# Side-chain substitutions in an antibody Fv modelled against a VbhA antitoxin domain

Target, an antitoxin VbhA domain-containing protein from Actinomycetes: MNTEPSYADLFAGLTIAQKWNVHNNIASHVLDGWAPDRDDIADLTALERGDIDGDEYVRRGLARVDARFPDA

Starting antibody Fv: VH: QVQLQQSGPGLVKPSQTLSLTCGISGDSGSGFFVALNWLRQSPSRGLEWLGRTLYDSSWDNDYAVSMKSRITINPDTSRNQFSLQLNSVTPEDTAVYYCARTALRGRPSSKTYELVWGRGTLVTVSS VL: QSVLTQPPSASGTPGQRVTISCSGSSSNIGSNGVNWYQQVPGKPPKLLIYYNNYRASGVSDRFSGSKSGTSASLAISGLQSEDEADYYCEAYDNSLESDVFGGGTKLTVL

Modelled complex:
């Protein structure tokens, strides 16, 4: 049994080339001790699918940071 | 930790099918995205990527355009292995064949990206 | 013919810094990350650098990668005799829809 969360719903509708682009994008953002969560993968797959543009992708990322640290 | 063990015949006659198997051991868990690759290396052509199969919830094949008409890559999760079949081989298919596995993991993993290569299998195509 | 172009050889003496170049195009290095592999004779390739400049687990900080435009570079500082090996660059090519490799660079440590 695979013990990792499934993100099949987020990859739905992507071509094989698009899935590979998401793979490479995630690998490119690897920092020691950092790993993506579901929200990160959702934004990357949406960007790759063309549902959002780069500005919206950045806006969503910043909004998640603000939501985690609202009074910082 | 993850290791790949390759098996298969070292000699194949022209026009036959080359078949290789790659076993996966030491895997403490799958990633949310897994790629199982086959590559080859020869003195005349260097390193060539042949294709992979990708897992995000089901397996999808991604073959090099030059290989699509002859190649099949099959995962076998029940045996923790995957295979390569290359049809209609010629002497130009003589090479060392490698399997390679990549995996992406999410939080809380400290290893977001892993890549492991097999030891290689020399396959000679000759009469 | 390799899609990515590397010098066929490079050399240095112990303690020196050596760079190995990898030249591509907008459809591969210009658009996608570059991996670097070390291959000791008789062994499979070993990942050194993934996606331009990240070191693989267990790889010495003497190895570093960089990318500018459609070219990439692997630098090895503090050169040691065990660094003598073949080095390959790799990137995905959007036009060919395939991973592509350089022809390899044989590094000699004098």
């Amino acid at each position: 049994m695979n013990t990792e969360p499934s993100y099949a719903d987020l990859f739905a509708g992507l071509t094989i080339a698009q899935k590979w682009n998401v793979h490479n994008n995630i690998a490119s953002h690897v920092l020691d001790g950092w790993a993506p969560d579901r929200d990160d993968i959702a934004d990357l797959t949406a960007l790759e699918r063309g549902d959002i543009d780069g500005d919206e992708y950045v806006r969503r990322g910043l909004a998640r940071v603000d939501a985690r640290f609202p009074d910082a | 930790q993850v290791q790949l063990q390759q098996s298969g015949p070292g000699l194949v006659k022209p026009s036959q099918t080359l078949s290789l198997t790659c076993g996966i051991s030491g895997d403490s868990g799958s990633g949310f995205f897994v790629a199982l690759n086959w590559l080859r290396q020869s003195p005349s052509r260097g390193l060539e990527w042949l294709g992979r199969t990708l897992y995000d919830s089901s397996w999808d094949n991604d073959y090099a355009v030059s290989m699509k008409s002859r190649i099949t890559i099959n995962p076998d999760t029940s045996r923790n292995q995957f295979s390569l079949q290359l049809n209609s081989v010629t002497p130009e298919d003589t090479a060392v064949y490698y399997c390679a596995r990549t995996a992406l993991r999410g939080r809380p993993s400290s290893k977001t990206y892993e890549l492991v290569w097999g030891r290689g299998t020399l396959v000679t195509v000759s009469s | 013919q390799s899609v990515l172009t590397q010098p066929p050889s490079a050399s240095g003496t112990p303690g020196q810094r050596v760079t190995i170049s990898c030249s591509g195009s907008s459809s591969n290095i210009g658009s996608n990350g570059v991996n670097w592999y070390q291959q000791v004779p008789g062994k499979p390739p070993k990942l050194l650098i993934y996606y331009n400049n990240y070191r693989a687990s267990g790889v010495s900080d003497r190895f570093s990668g960089s990318k500018s435009g459609t070219s990439a570079s692997l630098a090895i500082s503090g050169l040691q005799s065990e660094d003598e090996a073949d080095y390959y660059c790799e990137a995905y090519d959007n036009s060919l829809e395939s991973d592509v490799f350089g022809g390899g660079t044989k590094l000699t440590v004098l």

The site comprises a helical stretch from I16 to D32, the loop after it, and the N-terminal segment through F11, together with I41. Binder residues are marked HC (heavy chain) or LC (light chain), and unmarked residues belong to the target. Numbering runs sequentially along each chain and follows no antibody scheme.

All structures and binding effects here are computed, not measured. Each mutant is compared with the parent, the best design up to that point.

## The light chain and the W20 patch

Provided LC Y51→N and LC Y92→M are both present, the binder's predicted hold on the target stays about the same. LC N51 still lies against S28, and LC M92 takes over the tyrosine's contact with W20. LC Y50 gains a hydrogen bond to the backbone of A27. These tyrosines appear replaceable in this pairing, but the parent is kept.

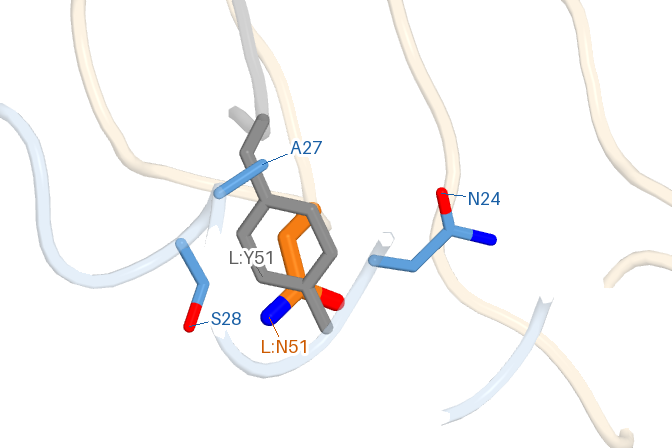
LC Y51→N near N24, A27 and S28, with the old side chain gray, the new one orange and target residues blue. The close-ups each come from a single predicted structure, whose polar contacts are dashed; the text goes by what most predictions agree on, which may be fewer bonds.

Swapping in HC L54→G and LC Y92→F is predicted to leave a far weaker binder. Both original side chains rest against W20, and the mutant yields no reliable bound structure. Glycine removes a hydrophobic contact and loosens the backbone, a plausible cause, though the loss of the LC Y92 hydroxyl may also count.

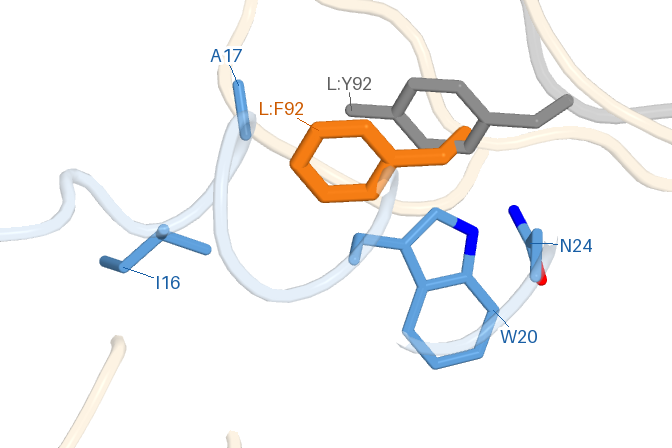
LC Y92→F near I16, A17, W20 and N24.

## CDR-H1 and its hydrophobic surroundings

When HC F32→Y is introduced into the parent, modelled binding holds roughly steady. The phenylalanine sits among Y7, F11, I26, P36 and I41, whereas the tyrosine keeps Y7 and I41 and reaches P5. HC R105 gains a salt bridge to E4, while backbone hydrogen bonds to N2 and P36 disappear. The gains and losses may cancel, and the parent stays.

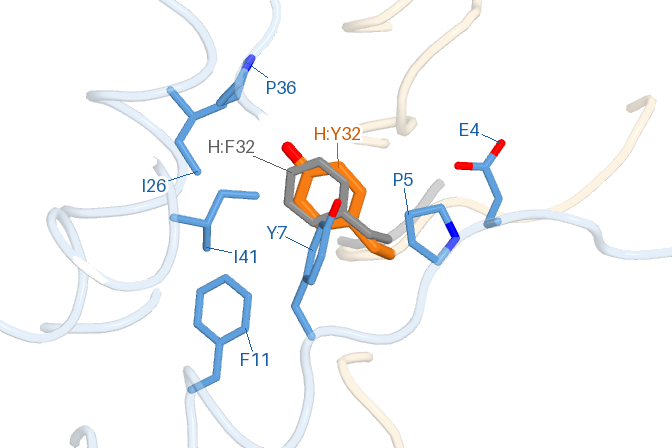
HC F32→Y among P5, Y7, F11, I26, P36 and I41.

In binding terms, the mutant with HC F33→W and HC R105→Q is predicted to be severely impaired. In the parent, HC F33 fits among F11, K19, W20 and H23, and HC R105 lies beside E4. One substitution adds bulk and the other removes a positive charge near an acid, but no trustworthy complex emerges to show which matters.

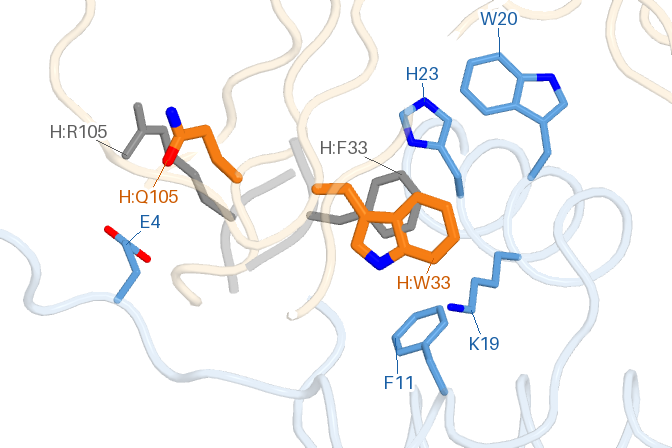
HC F33→W and HC R105→Q with E4, F11, K19, W20 and H23.

For binding, HC F32→I with HC N61→Y is computed to be harmful. Isoleucine replaces the flat ring in the Y7 patch with a branched side chain, and tyrosine enlarges a CDR-H2 residue that only grazes I16. The mutant cannot be placed with confidence, so the cause is unresolved.

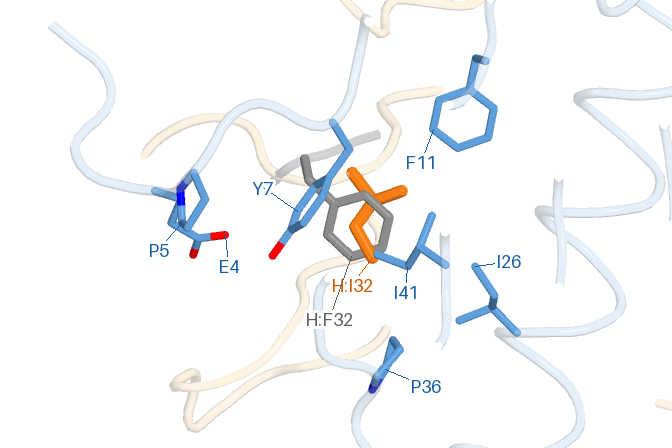
HC F32→I near Y7, F11, I26, P36 and I41.

## The central helix and its flanks

With LC Y50→L present, the predicted hold on the target tightens. The tyrosine at this framework position touches V30, whereas leucine settles against A27, S28 and L31, suggesting that a smaller aliphatic group suits this helix face better. HC L54 also reaches I16, although LC Y92 leaves W20 and HC R107 loses its backbone hydrogen bond with P36. This mutant becomes the parent.

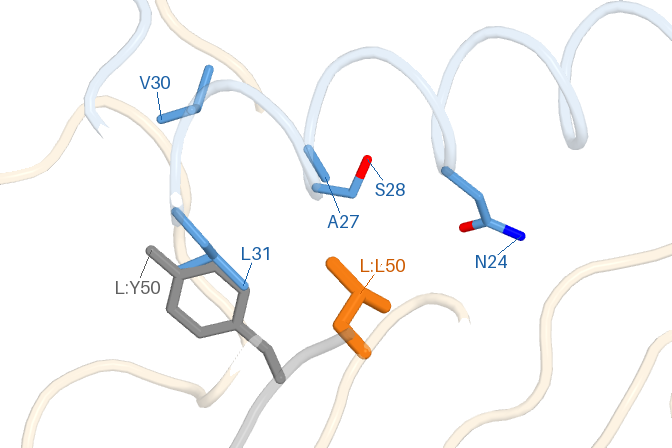
LC Y50→L beside A27, S28, V30 and L31.

Swapping in HC G31→L and LC A56→V is expected to give a much weaker binder. HC L31 only brushes E4, P5 and S6, and LC V56 loses the alanine's marginal contact with L31. Contacts from HC S30 to N2 and from HC R105 and HC G106 to E4 vanish, despite gains at K19, W20 and L31. Leucine may displace the target's N-terminal segment, but its effect is not isolated.

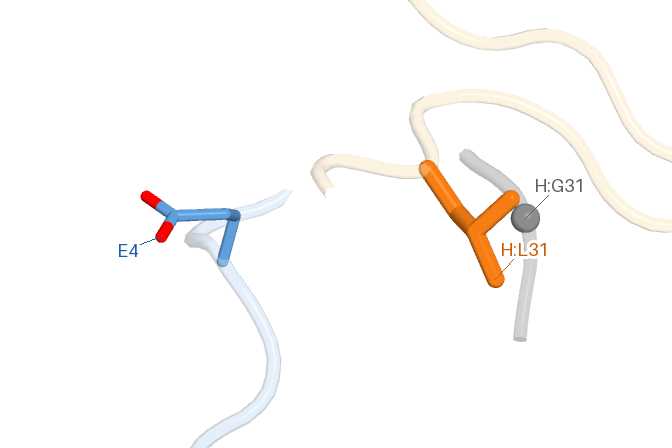
HC G31→L beside E4.

When HC F33→W alone enters the parent, predicted binding declines sharply. Tryptophan keeps the contacts with F11, K19 and H23 and adds W20, but neighbouring HC F32 loses F11 and I26 and meets P5 instead. In this background, the larger ring seems to disturb its neighbour's hydrophobic packing.

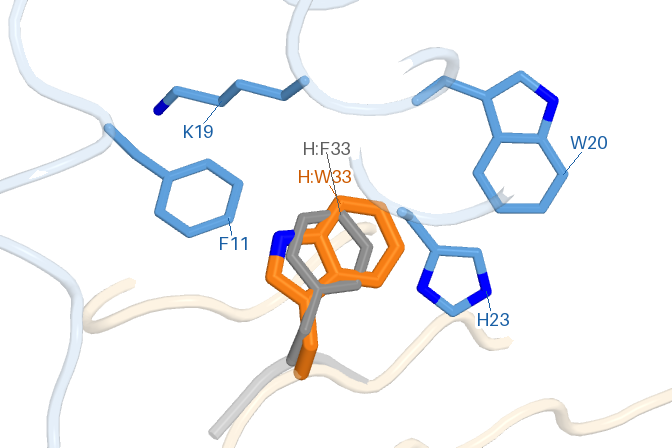
HC F33→W among F11, K19, W20 and H23.

As modelled, the HC R52→L mutant is strongly impaired in binding. Leucine still touches W20, but it cannot offer the cation–π interaction that arginine can make with an indole ring. The hydrogen bond from HC T102 to H23 and the contact of HC D56 with F11 also go, so the arginine may help organize the surrounding loops.

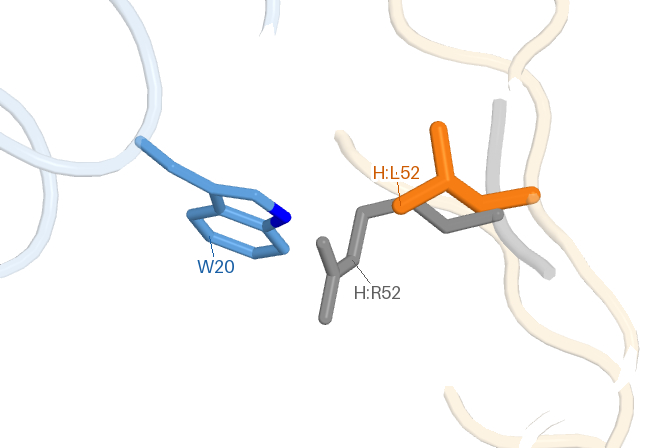
HC R52→L against W20.

LC Y92→I is predicted to be detrimental to binding. In this parent the CDR-L3 tyrosine contacts A17, while isoleucine meets W20 instead, and HC F32 loses F11 and HC S30 loses N2. Since methionine is tolerated in an earlier pairing, isoleucine's branched shape may matter more than the missing ring.

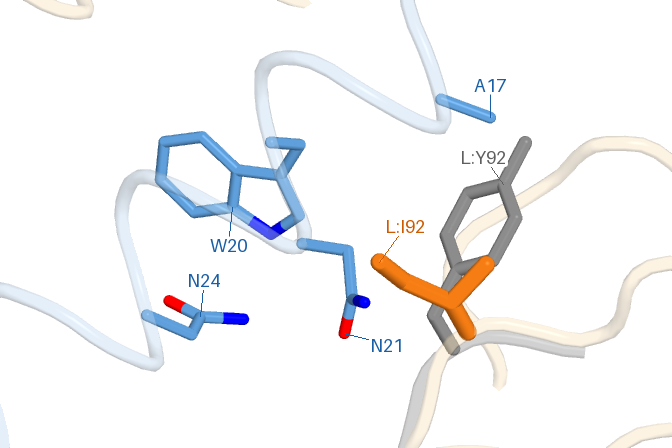
LC Y92→I near A17, W20, N21 and N24.

## CDR-H1 and the Y7 patch

Provided HC F32→L, LC N32→V and LC Y51→N are present together, the computed hold on the target loosens greatly. HC L32 retains Y7, I26 and I41 but misses F11. LC V32, like the asparagine, only skims N21, and LC N51 gives up N24 while forming a hydrogen bond to S28. Reduced hydrophobic coverage could explain the decline, though no single substitution can be blamed.

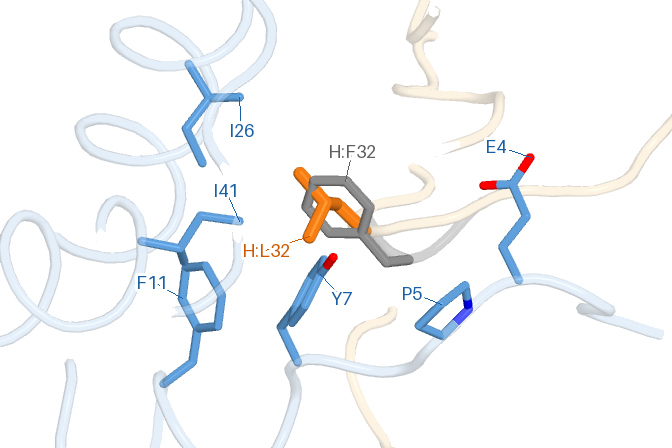
HC F32→L among Y7, F11, I26 and I41.

Swapping in HC G31→T and HC F32→Q leaves a far poorer predicted binder. HC T31 makes only glancing contact with E4. HC Q32 abandons Y7, F11, I26 and I41 to lie against E4 and hydrogen-bond to the P5 backbone. That polar interaction is probably a poor exchange for a buried ring, and losing the glycine may add to the cost.

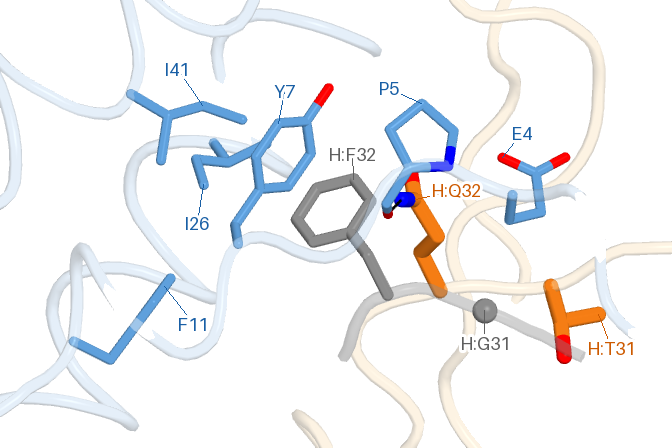
HC F32→Q and HC G31→T near E4, P5, Y7, F11, I26 and I41.

When HC F32→R and HC R105→K are introduced, modelled binding falls steeply. Lysine conserves the charge beside E4, whereas arginine puts a charge at a position that faces a largely nonpolar patch. The arginine is the likelier cause, but there is no dependable bound model to check this against.

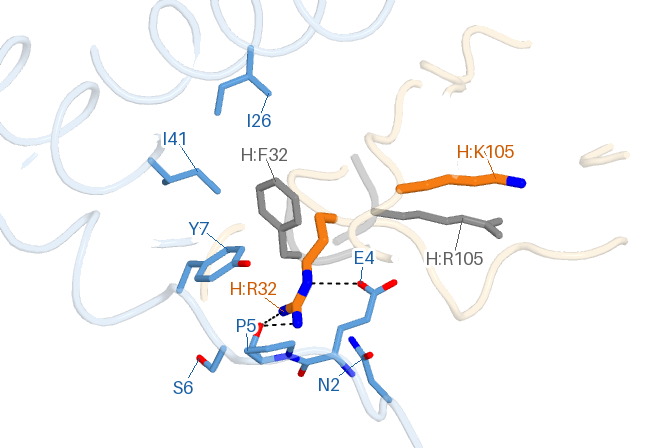
HC F32→R and HC R105→K near E4, P5, Y7, I26 and I41.

## CDR-H3, CDR-L2 and the surface around H23

In binding terms, the mutant combining HC F33→W, HC G106→I and LC Y54→R is predicted to be improved. HC W33 touches F11, K19 and H23, as the phenylalanine does. HC I106 keeps the backbone hydrogen bond to E4 and adds hydrophobic contact with P5 and Y7. LC R54 retains the tyrosine's partners, S28 and D32, but adds a salt bridge to D32, a hydrogen bond to the S28 backbone and contact with L31. LC N32 and LC G33 also engage N21.

Because HC F33→W alone is very unfavourable in the same parent, the gain presumably comes from one or both of its companions. All three substitutions pass into the new parent.

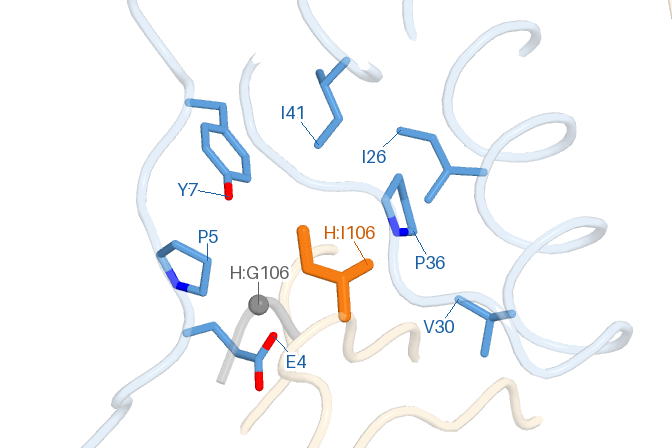
HC G106→I near E4, P5, Y7 and P36.

For binding, HC S30→N with HC W33→S is computed to be beneficial. HC N30 lightly touches N2, where the serine has no stable contact. HC S33 gives up F11 and K19 and keeps only H23, while HC D56 now lies against H23 and hydrogen-bonds to it, and HC D60 meets I16. Removing the bulky ring may let CDR-H2 approach the helix, although the two substitutions are not tested separately. Both are retained.

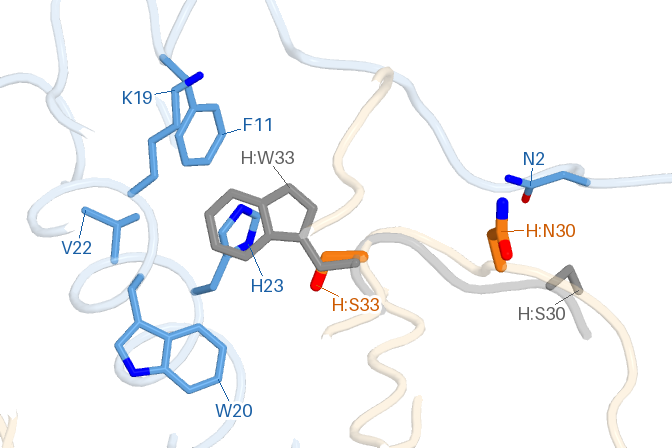
HC W33→S and HC S30→N near N2, F11, K19, W20 and H23.

## The resulting interface

The best design carries HC S30→N, HC F33→S, HC G106→I, LC Y50→L and LC Y54→R. It is predicted to bind far better than the starting Fv, and its interface is modelled with confidence.

Final sequence: VH: QVQLQQSGPGLVKPSQTLSLTCGISGDSGNGFSVALNWLRQSPSRGLEWLGRTLYDSSWDNDYAVSMKSRITINPDTSRNQFSLQLNSVTPEDTAVYYCARTALRIRPSSKTYELVWGRGTLVTVSS VL: QSVLTQPPSASGTPGQRVTISCSGSSSNIGSNGVNWYQQVPGKPPKLLILYNNRRASGVSDRFSGSKSGTSASLAISGLQSEDEADYYCEAYDNSLESDVFGGGTKLTVL

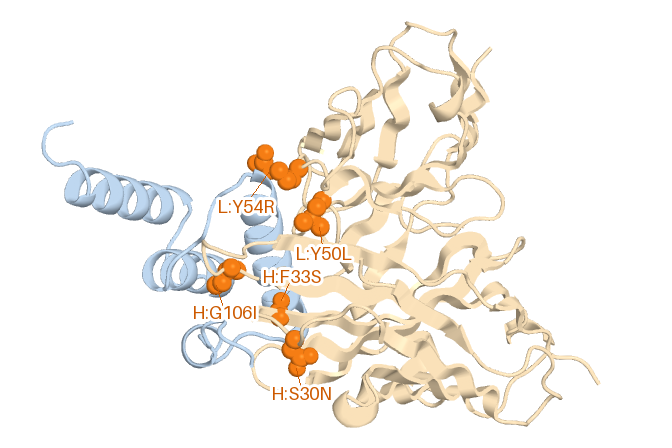
The final complex, with the target pale blue, the binder pale orange and side chains that differ from the start as orange spheres.

## What the target wants from a binder

Around Y7 and F11, the predictions favor an aromatic ring at HC 32. Phenylalanine and tyrosine perform similarly, while every mutant with an aliphatic, amide or charged residue there fares worse, always alongside other substitutions. Nearby, the best design keeps glycine at HC 31 and places hydrophobic HC I106 against P5, Y7 and P36.

Along the helix, the predictions favor HC R52 and HC L54 against W20, LC Y92 near A17, and leucine at LC 50 against A27, S28 and L31. A small HC 33 accompanies a hydrogen bond from HC D56 to H23. Complementary charges complete the modelled interface, with HC D60 paired to K19 and LC R54 to D32. Of the adopted substitutions, only LC Y50→L shows its predicted benefit in isolation.

The predictions argue against leucine at HC 52, isoleucine at LC 92 and tryptophan added alone at HC 33. Less directly, they discourage side chains at HC 31, glycine at HC 54, and any trade of the HC 32 ring for a polar contact.